# A nanobody against ribosomal protein uL1

The target is large ribosomal subunit protein uL1 from Anaeromyxobacter dehalogenans.

Target sequence: MAHVAKKYKAAAEKVDRTKRYKLDEAMSLVKQTATKKFDETVDASINLGVDPKHADQVVRGAVVLPHGMGKTVRLAVFAKGDKAKEAQEAGADIVGAEDLAEKIQGGFMDFDKLIATPDMMGVVGRLGKILGPRGLMPNPKVGTVTMDLARAVKEQKAGKVEFRVEKAGIVHVPFGKASFDPDKLKANFSAIMEVIYKAKPQTAKGVYVKNVTLSTTMGPGIKVDLAELAAQHA

Starting nanobody: QVKLEESGGGLVQAGGSLRLSCAASGRTFIIVYVGWFRQTPGKERELVAAINWSGGETHYADSVKGRFTISRDNAKSTVYLQMNSLKPEDTAVYYCAAKLALSYPLYWGPGTQVTVSS

Computed backbone of the complex, before any changes:
């Protein structure tokens, strides 16, 4: 039995837990459940019919959201020489090498995302105990370890989101702010779902998208109509 | 299932600092957000701060922005609330709550008292 905050209980009462909502309804309703204390993130939890213990059933990806995330991203880049200049010109907020690594070891954490060139990963790797728990380690599979810094910086500034299925078969991914118009939320969500549907493993059995739930940061879950969703991405 | 337990509350003079901890146990890999809420007698619980479990994105109520910092250590399955420059109006029971993937309702800890004397 859970203790429920009064505002959470009032928001939860707007949601029929037995109903799966059409996308337009769901987007409007999720905004109604948002707190007034801050502009909450809107997230999707997507239950996939996969077994992530098998490498060929791991679902992961990244997508640049058509309307962004509604947040100014402070971007740090590990790069030297001409690549450092490339990152600066593309809009990186902080660019450095060993000097940036020393600052981070000394407690500097005033950034939201981190990109590195491959040659800097020896330096960045030593920061793993600091960066790993915070989810800041660059990864080539999602494009944060790359030689193409101009593109990577622009994508991160534009609102690139990353996702990976966790061991219970669920993908959890943010796709906007509660302050976004419902049409912007819908467009961002549809971009994520297109990538997820295209990423269906050949070895997945049964129903691939088993459930989709939308919510604000600490708000109640809103179930989405799966038939409508499947038809839009067939 | 997820179980939450707060610690670190106590009595502190105005202007002082406290650090709250929220230790999570059980199926912690399905946690997506952890939030700190506070409640004074006769009033609703209000959200103070929240953090994305995997991505680390943070959110703060305006009343605490700049004074409180939420952080996490996923290796220890623990979320922290560093409270600086405390004011008497920060006096409340502080609760951590976890939002799980696909889950309803929130999972709550039992709470820890913070008292700020003038």
């Amino acid at each position: 039995m859970a203790h429920v905050a009064k505002k959470y209980k009032a928001a939860a009462e707007k949601v029929d837990r037995t109903k799966r909502y059409k996308l337009d309804e769901a987007m409007s309703l999720v905004k109604q459940t948002a707190t007034k204390k801050f502009d909450e993130t809107v997230d999707a939890s997507i239950n996939l019919g996969v077994d992530p213990k098998h490498a060929d059933q791991v679902v992961r990806g990244a997508v640049v959201l058509p309307h962004g995330m509604g947040k100014t991203v402070r971007l740090a880049v590990f790069a030297k020489g001409d690549k450092a200049k490339e990152a600066q010109e593309a809009g990186a907020d902080i660019v450095g090498a060993e000097d940036l690594a020393e600052k981070i070891q000394g407690g500097f954490m005033d950034f939201d995302k981190l990109i590195a060139t491959p040659d800097m990963m020896g330096v960045v790797g030593r920061l793993g105990k600091i960066l790993g728990p915070r989810g800041l380690m660059p990864n080539p599979k999602v494009g944060t370890v790359t030689m193409d810094l101009a593109r990577a910086v622009k994508e991160q500034k534009a609102g690139k989101v990353e996702f990976r299925v966790e061991k219970a078969g669920i993908v959890h991914v943010p796709f906007g702010k509660a302050s976004f118009d419902p049409d912007k939320l819908k467009a961002n969500f549809s971009a994520i779902m297109e990538v997820i549907y295209k990423a269906k493993p050949q070895t997945a059995k049964g129903v691939y998208v088993k459930n989709v739930t939308l919510s604000t940061t600490m708000g109640p879950g809103i179930k989405v109509d799966l038939a409508e969703l499947a038809a839009q991405h067939a | 299932q997820v179980k939450l337990e707060e610690s670190g509350g106590g009595l502190v003079q105005a202007g002082g600092s406290l650090r709250l901890s929220c230790a999570a146990s059980g199926r912690t890999f399905i946690i997506v957000y952890v939030g700190w809420f506070r409640q004074t007698p006769g009033k609703e619980r209000e959200l103070v701060a929240a953090i994305n479990w995997s991505g680390g994105e943070t959110h703060y109520a305006d009343s605490v922005k700049g004074r409180f910092t939420i952080s996490r250590d996923n290796a220890k399955s623990t979320v922290y609330l560093q409270m600086n420059s405390l004011k008497p109006e920060d006096t409340a029971v502080y609760y951590c709550a976890a939002k799980l993937a696909l889950s309803y309702p929130l999972y709550w800890g039992p709470g820890t008292q913070v008292t700020v004397s003038s």

All structures and binding outcomes here are computer predictions, not measurements.

## The CDR3 and CDR2 loops

The first candidate makes the change P105D in the binder's CDR3 (numbering is sequential along each chain), where Pro105 only grazes target Tyr8. The variant is predicted to leave the nanobody better able to bind. Asp105 forms a salt bridge with target Arg17, and binder Tyr104 gains a backbone hydrogen bond to target Gly221. The new charge pair probably outweighs the polar contacts lost by binder Glu57 and Lys99. This candidate becomes the incumbent, the design on which further changes are made.

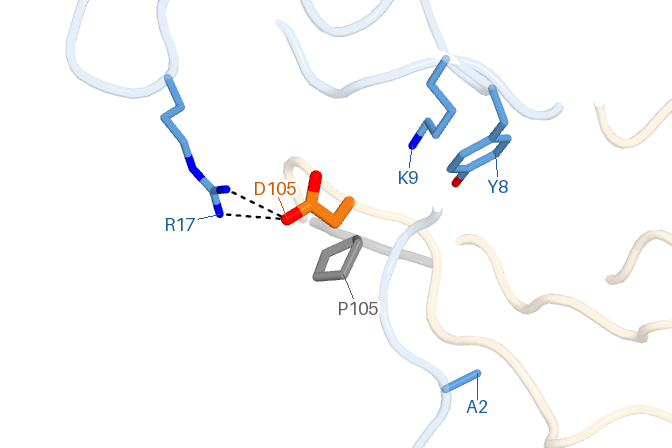
P105D, with the old side chain in gray, the new one in orange, and target residues including Tyr8 and Arg17 in blue. Here and below, any dashes link polar atoms that lie close in one sampled model; the text goes by what most predictions agree on, which may be fewer bonds.

A101Y puts an aromatic ring in CDR3, where Ala101 rests against target Ile170. In the model, this looks like a far worse binder than the incumbent. Tyr101 reaches target Ile170 and His172, but binder Leu102 leaves target Ser45, and the backbone bond to target Gly221 disappears. The ring seems to find room only by displacing the rest of the loop.

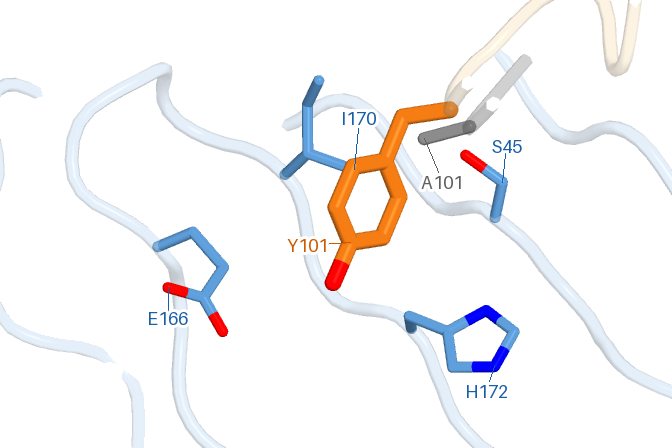
A101Y beside target Ser45, Glu166, Ile170 and His172.

S54T adds a methyl group to Ser54 of CDR2, which has no lasting contact with the target. Should it be adopted, the target is expected to be held about as tightly as before. Thr54 finds no partner either, which probably explains the indifference, although binder Lys99 loses its hydrogen bond to target Ser215. The incumbent stays.

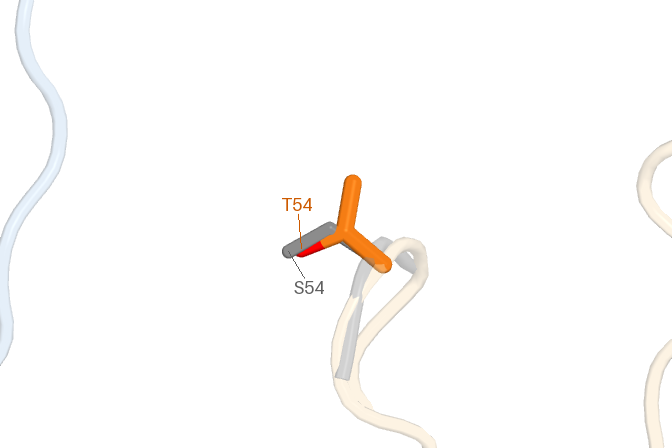
S54T, with no target residue near enough to be drawn.

The next candidate pairs A101Y with S103F. In the incumbent, Ala101 lies against target Ile170, while Ser103 brushes target Thr213 and Gly221. Following these changes, the complex is predicted to be far less stable. The binder cannot be placed reliably, so contacts offer no explanation. A101Y is damaging even alone, and the share of S103F remains unknown.

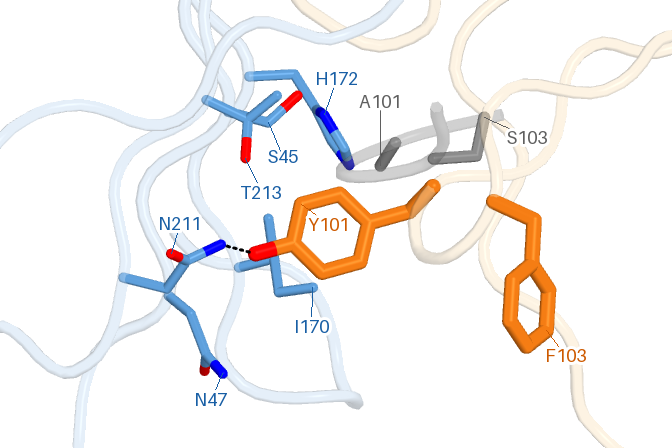
A101Y and S103F, with target residues including Ser45, Ile170, His172 and Thr213.

G55I gives a branched side chain to Gly55 of CDR2, which has no steady partner on the target. The predicted call is weaker binding. Ile55 meets target Pro174 and the binder shifts. Its Ile30 gains contact with target Glu166 and Ile170, but its Phe29 leaves target Lys167 and its Glu46 loses a salt bridge to target Lys37. Added bulk, or the loss of glycine's flexibility, may force a poorer overall fit.

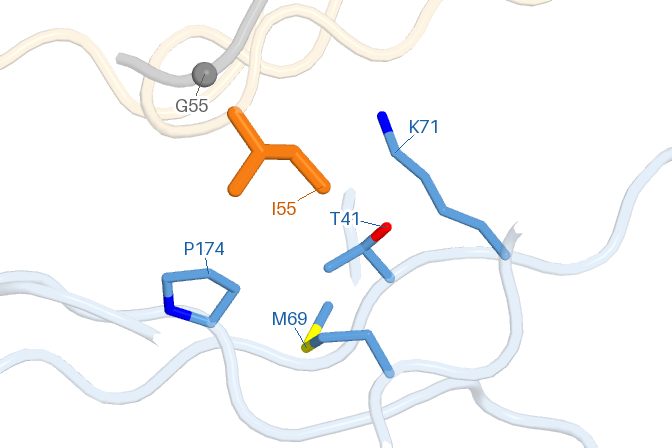
G55I, with the old binder laid onto the new pose, near target Thr41, Met69, Lys71 and Pro174.

Y104A removes a CDR3 ring that lies against target Val15, Arg17 and Pro220 and hydrogen-bonds to the backbone of target Ala12. The variant is predicted to leave the nanobody about as able to bind. Ala104 still touches Arg17 and keeps the backbone bond to target Gly221, suggesting that the ring adds little in this arrangement of the loop. The incumbent retains Tyr104.

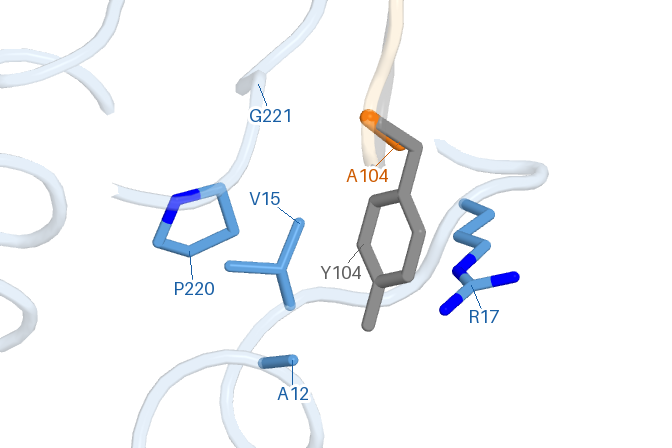
Y104A among target Ala12, Val15, Arg17, Pro220 and Gly221.

## CDR1 and the base of CDR3

I30L and A97V arrive together. Ile30 of CDR1 skims target Ala168, and Ala97 of CDR3 only just reaches target Met218. The modelled variant looks like a better binder than the incumbent. Leu30 remains in light contact, whereas Val97 settles against Met218. Binder Lys99 regains hydrogen bonds to the backbone of target Thr216 and Thr217, while binder Tyr104 loses its bond to target Gly221. Fuller hydrophobic packing around the methionine is a plausible cause, but neither change is tested alone. Both are carried forward.

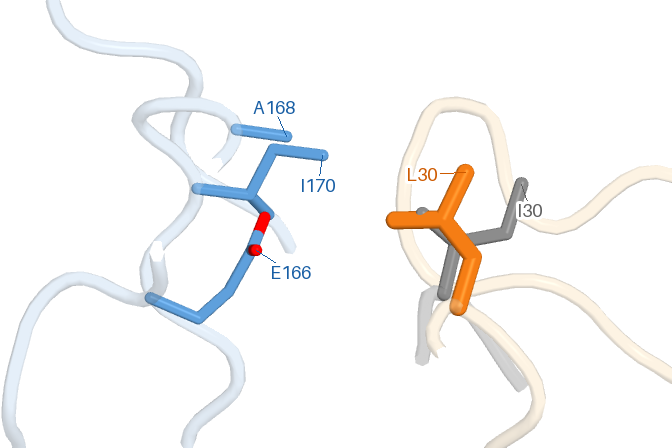
I30L beside target Glu166, Ala168 and Ile170.

## CDR3 along the target's strands

A101P alters an alanine whose backbone now hydrogen-bonds to target Ser45. Should it be adopted, the target is expected to be held more weakly. Pro101 touches target Ile170 but lacks the Ser45 bond, and binder Tyr104 loses the contacts it has by now acquired with target Asp43 and Ala44. Proline has no amide hydrogen and restricts the backbone, so, like tyrosine here, it probably disturbs a loop path that alanine allows.

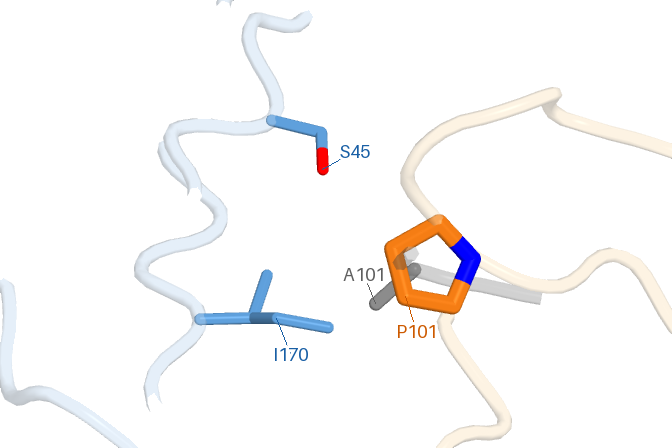
A101P beside target Ser45 and Ile170.

L102A trims the neighbouring Leu102, which leans on target Ile170 and hydrogen-bonds through its backbone to target Ser45. Following this change, the complex is computed to be more stable. Ala102 merely brushes those residues, so the contacts do not explain the gain; perhaps a smaller side chain lets the loop sit with less strain. This candidate becomes the incumbent.

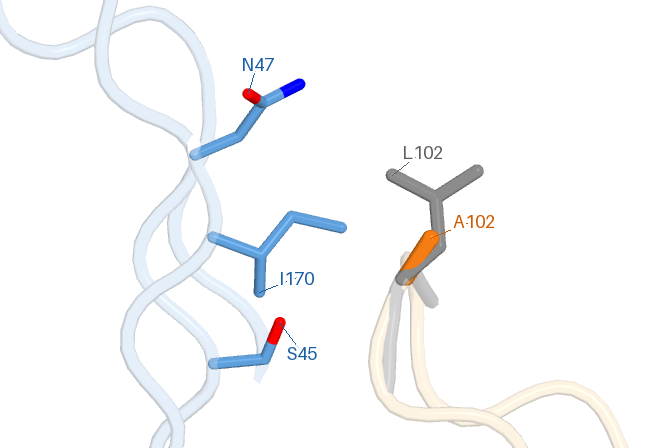
L102A near target Ser45, Asn47 and Ile170.

Y104L and L106H are made together. Binder Tyr104 now lies across the target's strands, touching Asp43 to Ser45, His172 and Thr213 to Ser215, with hydrogen bonds to His172 and the backbone of Ala44 and Ser45. Binder Leu106 grazes target Met218 and Gly219. The computed call is a worse binder. His106 gains hydrogen bonds to target Tyr8 and the Met218 backbone, but Leu104 covers less of the strands and makes none of tyrosine's hydrogen bonds. That loss may outweigh the gain, though the two effects are not separated.

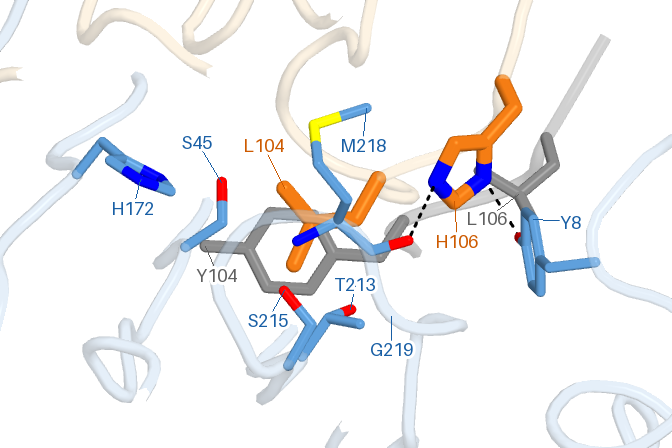
Y104L and L106H, with target residues including Tyr8, Ser45, His172 and Met218.

## Around target Ser215 and His172

K99H replaces a CDR3 lysine that lies along target Thr217 and Met218, hydrogen-bonding to Ser215 and the backbone of Thr216, Thr217 and Gly219. The variant is predicted to leave the nanobody far less able to bind. His99 keeps only the bonds to Ser215 and Thr217, and binder Ala101 and Tyr104 also lose hydrogen bonding. Histidine probably lacks the reach and the charged amino group that suit this cluster of oxygen atoms.

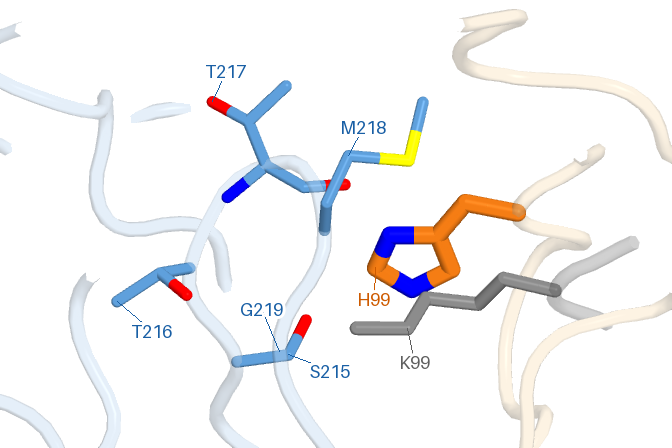
K99H beside the target stretch from Ser215 to Gly219.

V32P changes a CDR1 valine that rests on target His172. In the prediction, this looks like a far worse binder than the incumbent. Pro32 still touches His172, and the contacts leave the drop unexplained. Proline may impose an unfavourable backbone shape.

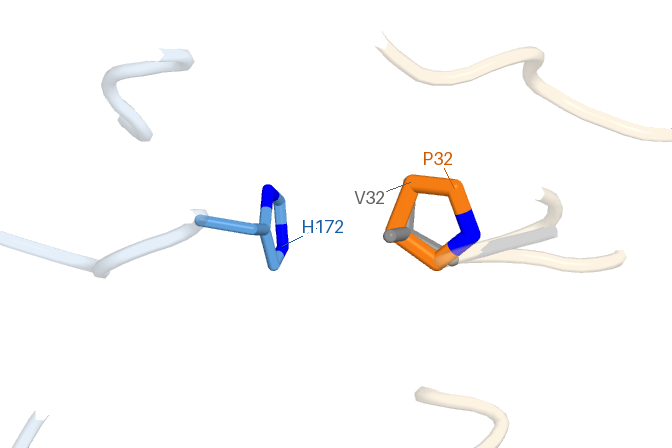
V32P next to target His172.

Y104P replaces the binder tyrosine that spans the target's strands around Ser45, His172 and Ser215. Should it be adopted, the target is expected to be held far more weakly. Pro104 sits instead by target Tyr8, Arg17 and Gly221, while binder Leu47 and Ala50 lose contact with target Met218. Losing the aromatic ring and constraining the backbone probably both contribute.

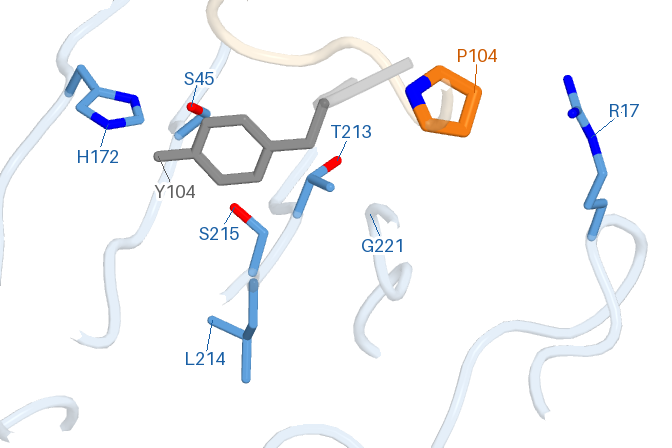
Y104P, with target residues including Arg17, Ser45, His172 and Gly221.

Y104S keeps a hydroxyl at the same position but removes the ring that covers those strands. Following this change, the modelled complex is far less stable. Ser104 makes only glancing contacts, and binder Ala101 loses its bond to target Ser45. Serine appears too short to stand in for tyrosine. The earlier tolerance of Y104A likely reflects a different loop arrangement, in which the ring lies away from the strands.

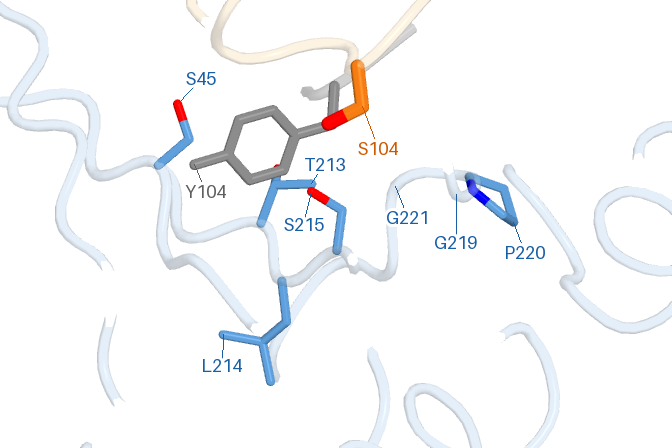
Y104S, with target residues including Ser45, Thr213, Ser215 and Gly221.

## The interface as a whole

The best design carries I30L, A97V, L102A and P105D. It is predicted to bind far better than the starting nanobody, and its interface is modelled with confidence.

Final nanobody: QVKLEESGGGLVQAGGSLRLSCAASGRTFLIVYVGWFRQTPGKERELVAAINWSGGETHYADSVKGRFTISRDNAKSTVYLQMNSLKPEDTAVYYCVAKLAASYDLYWGPGTQVTVSS

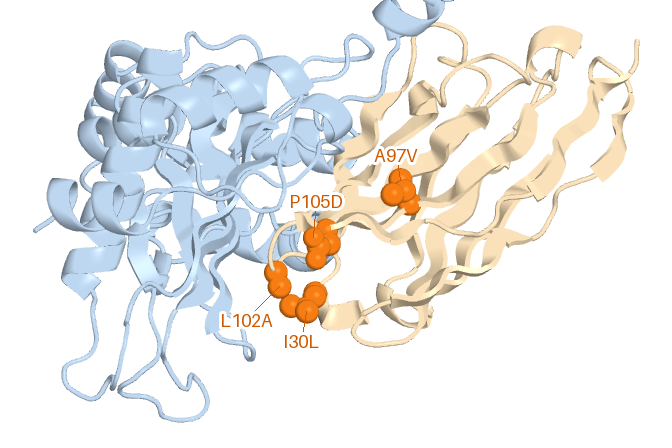
The final complex, with the target in pale blue, the binder in pale orange and the side chains that differ from the start as orange spheres.

The predictions favor a binder anchored through CDR3. They call for a long, positive lysine at 99 to meet the target backbone around Thr217, a tyrosine at 104 to cover and hydrogen-bond with the strands, and an acidic residue at 105 facing target Arg17. Target Met218 appears to suit a hydrophobic surround, supplied by binder Phe37, Leu47, Ala50 and Val97, while small alanines are preferred at binder positions 101 and 102.

The predictions disfavor proline at binder positions 32, 101 and 104, bulky residues at 55 and 101, histidine at 99, and replacing Tyr104 once it lies across the strands. A new contact seems to help little on this target if making it displaces the contacts around it.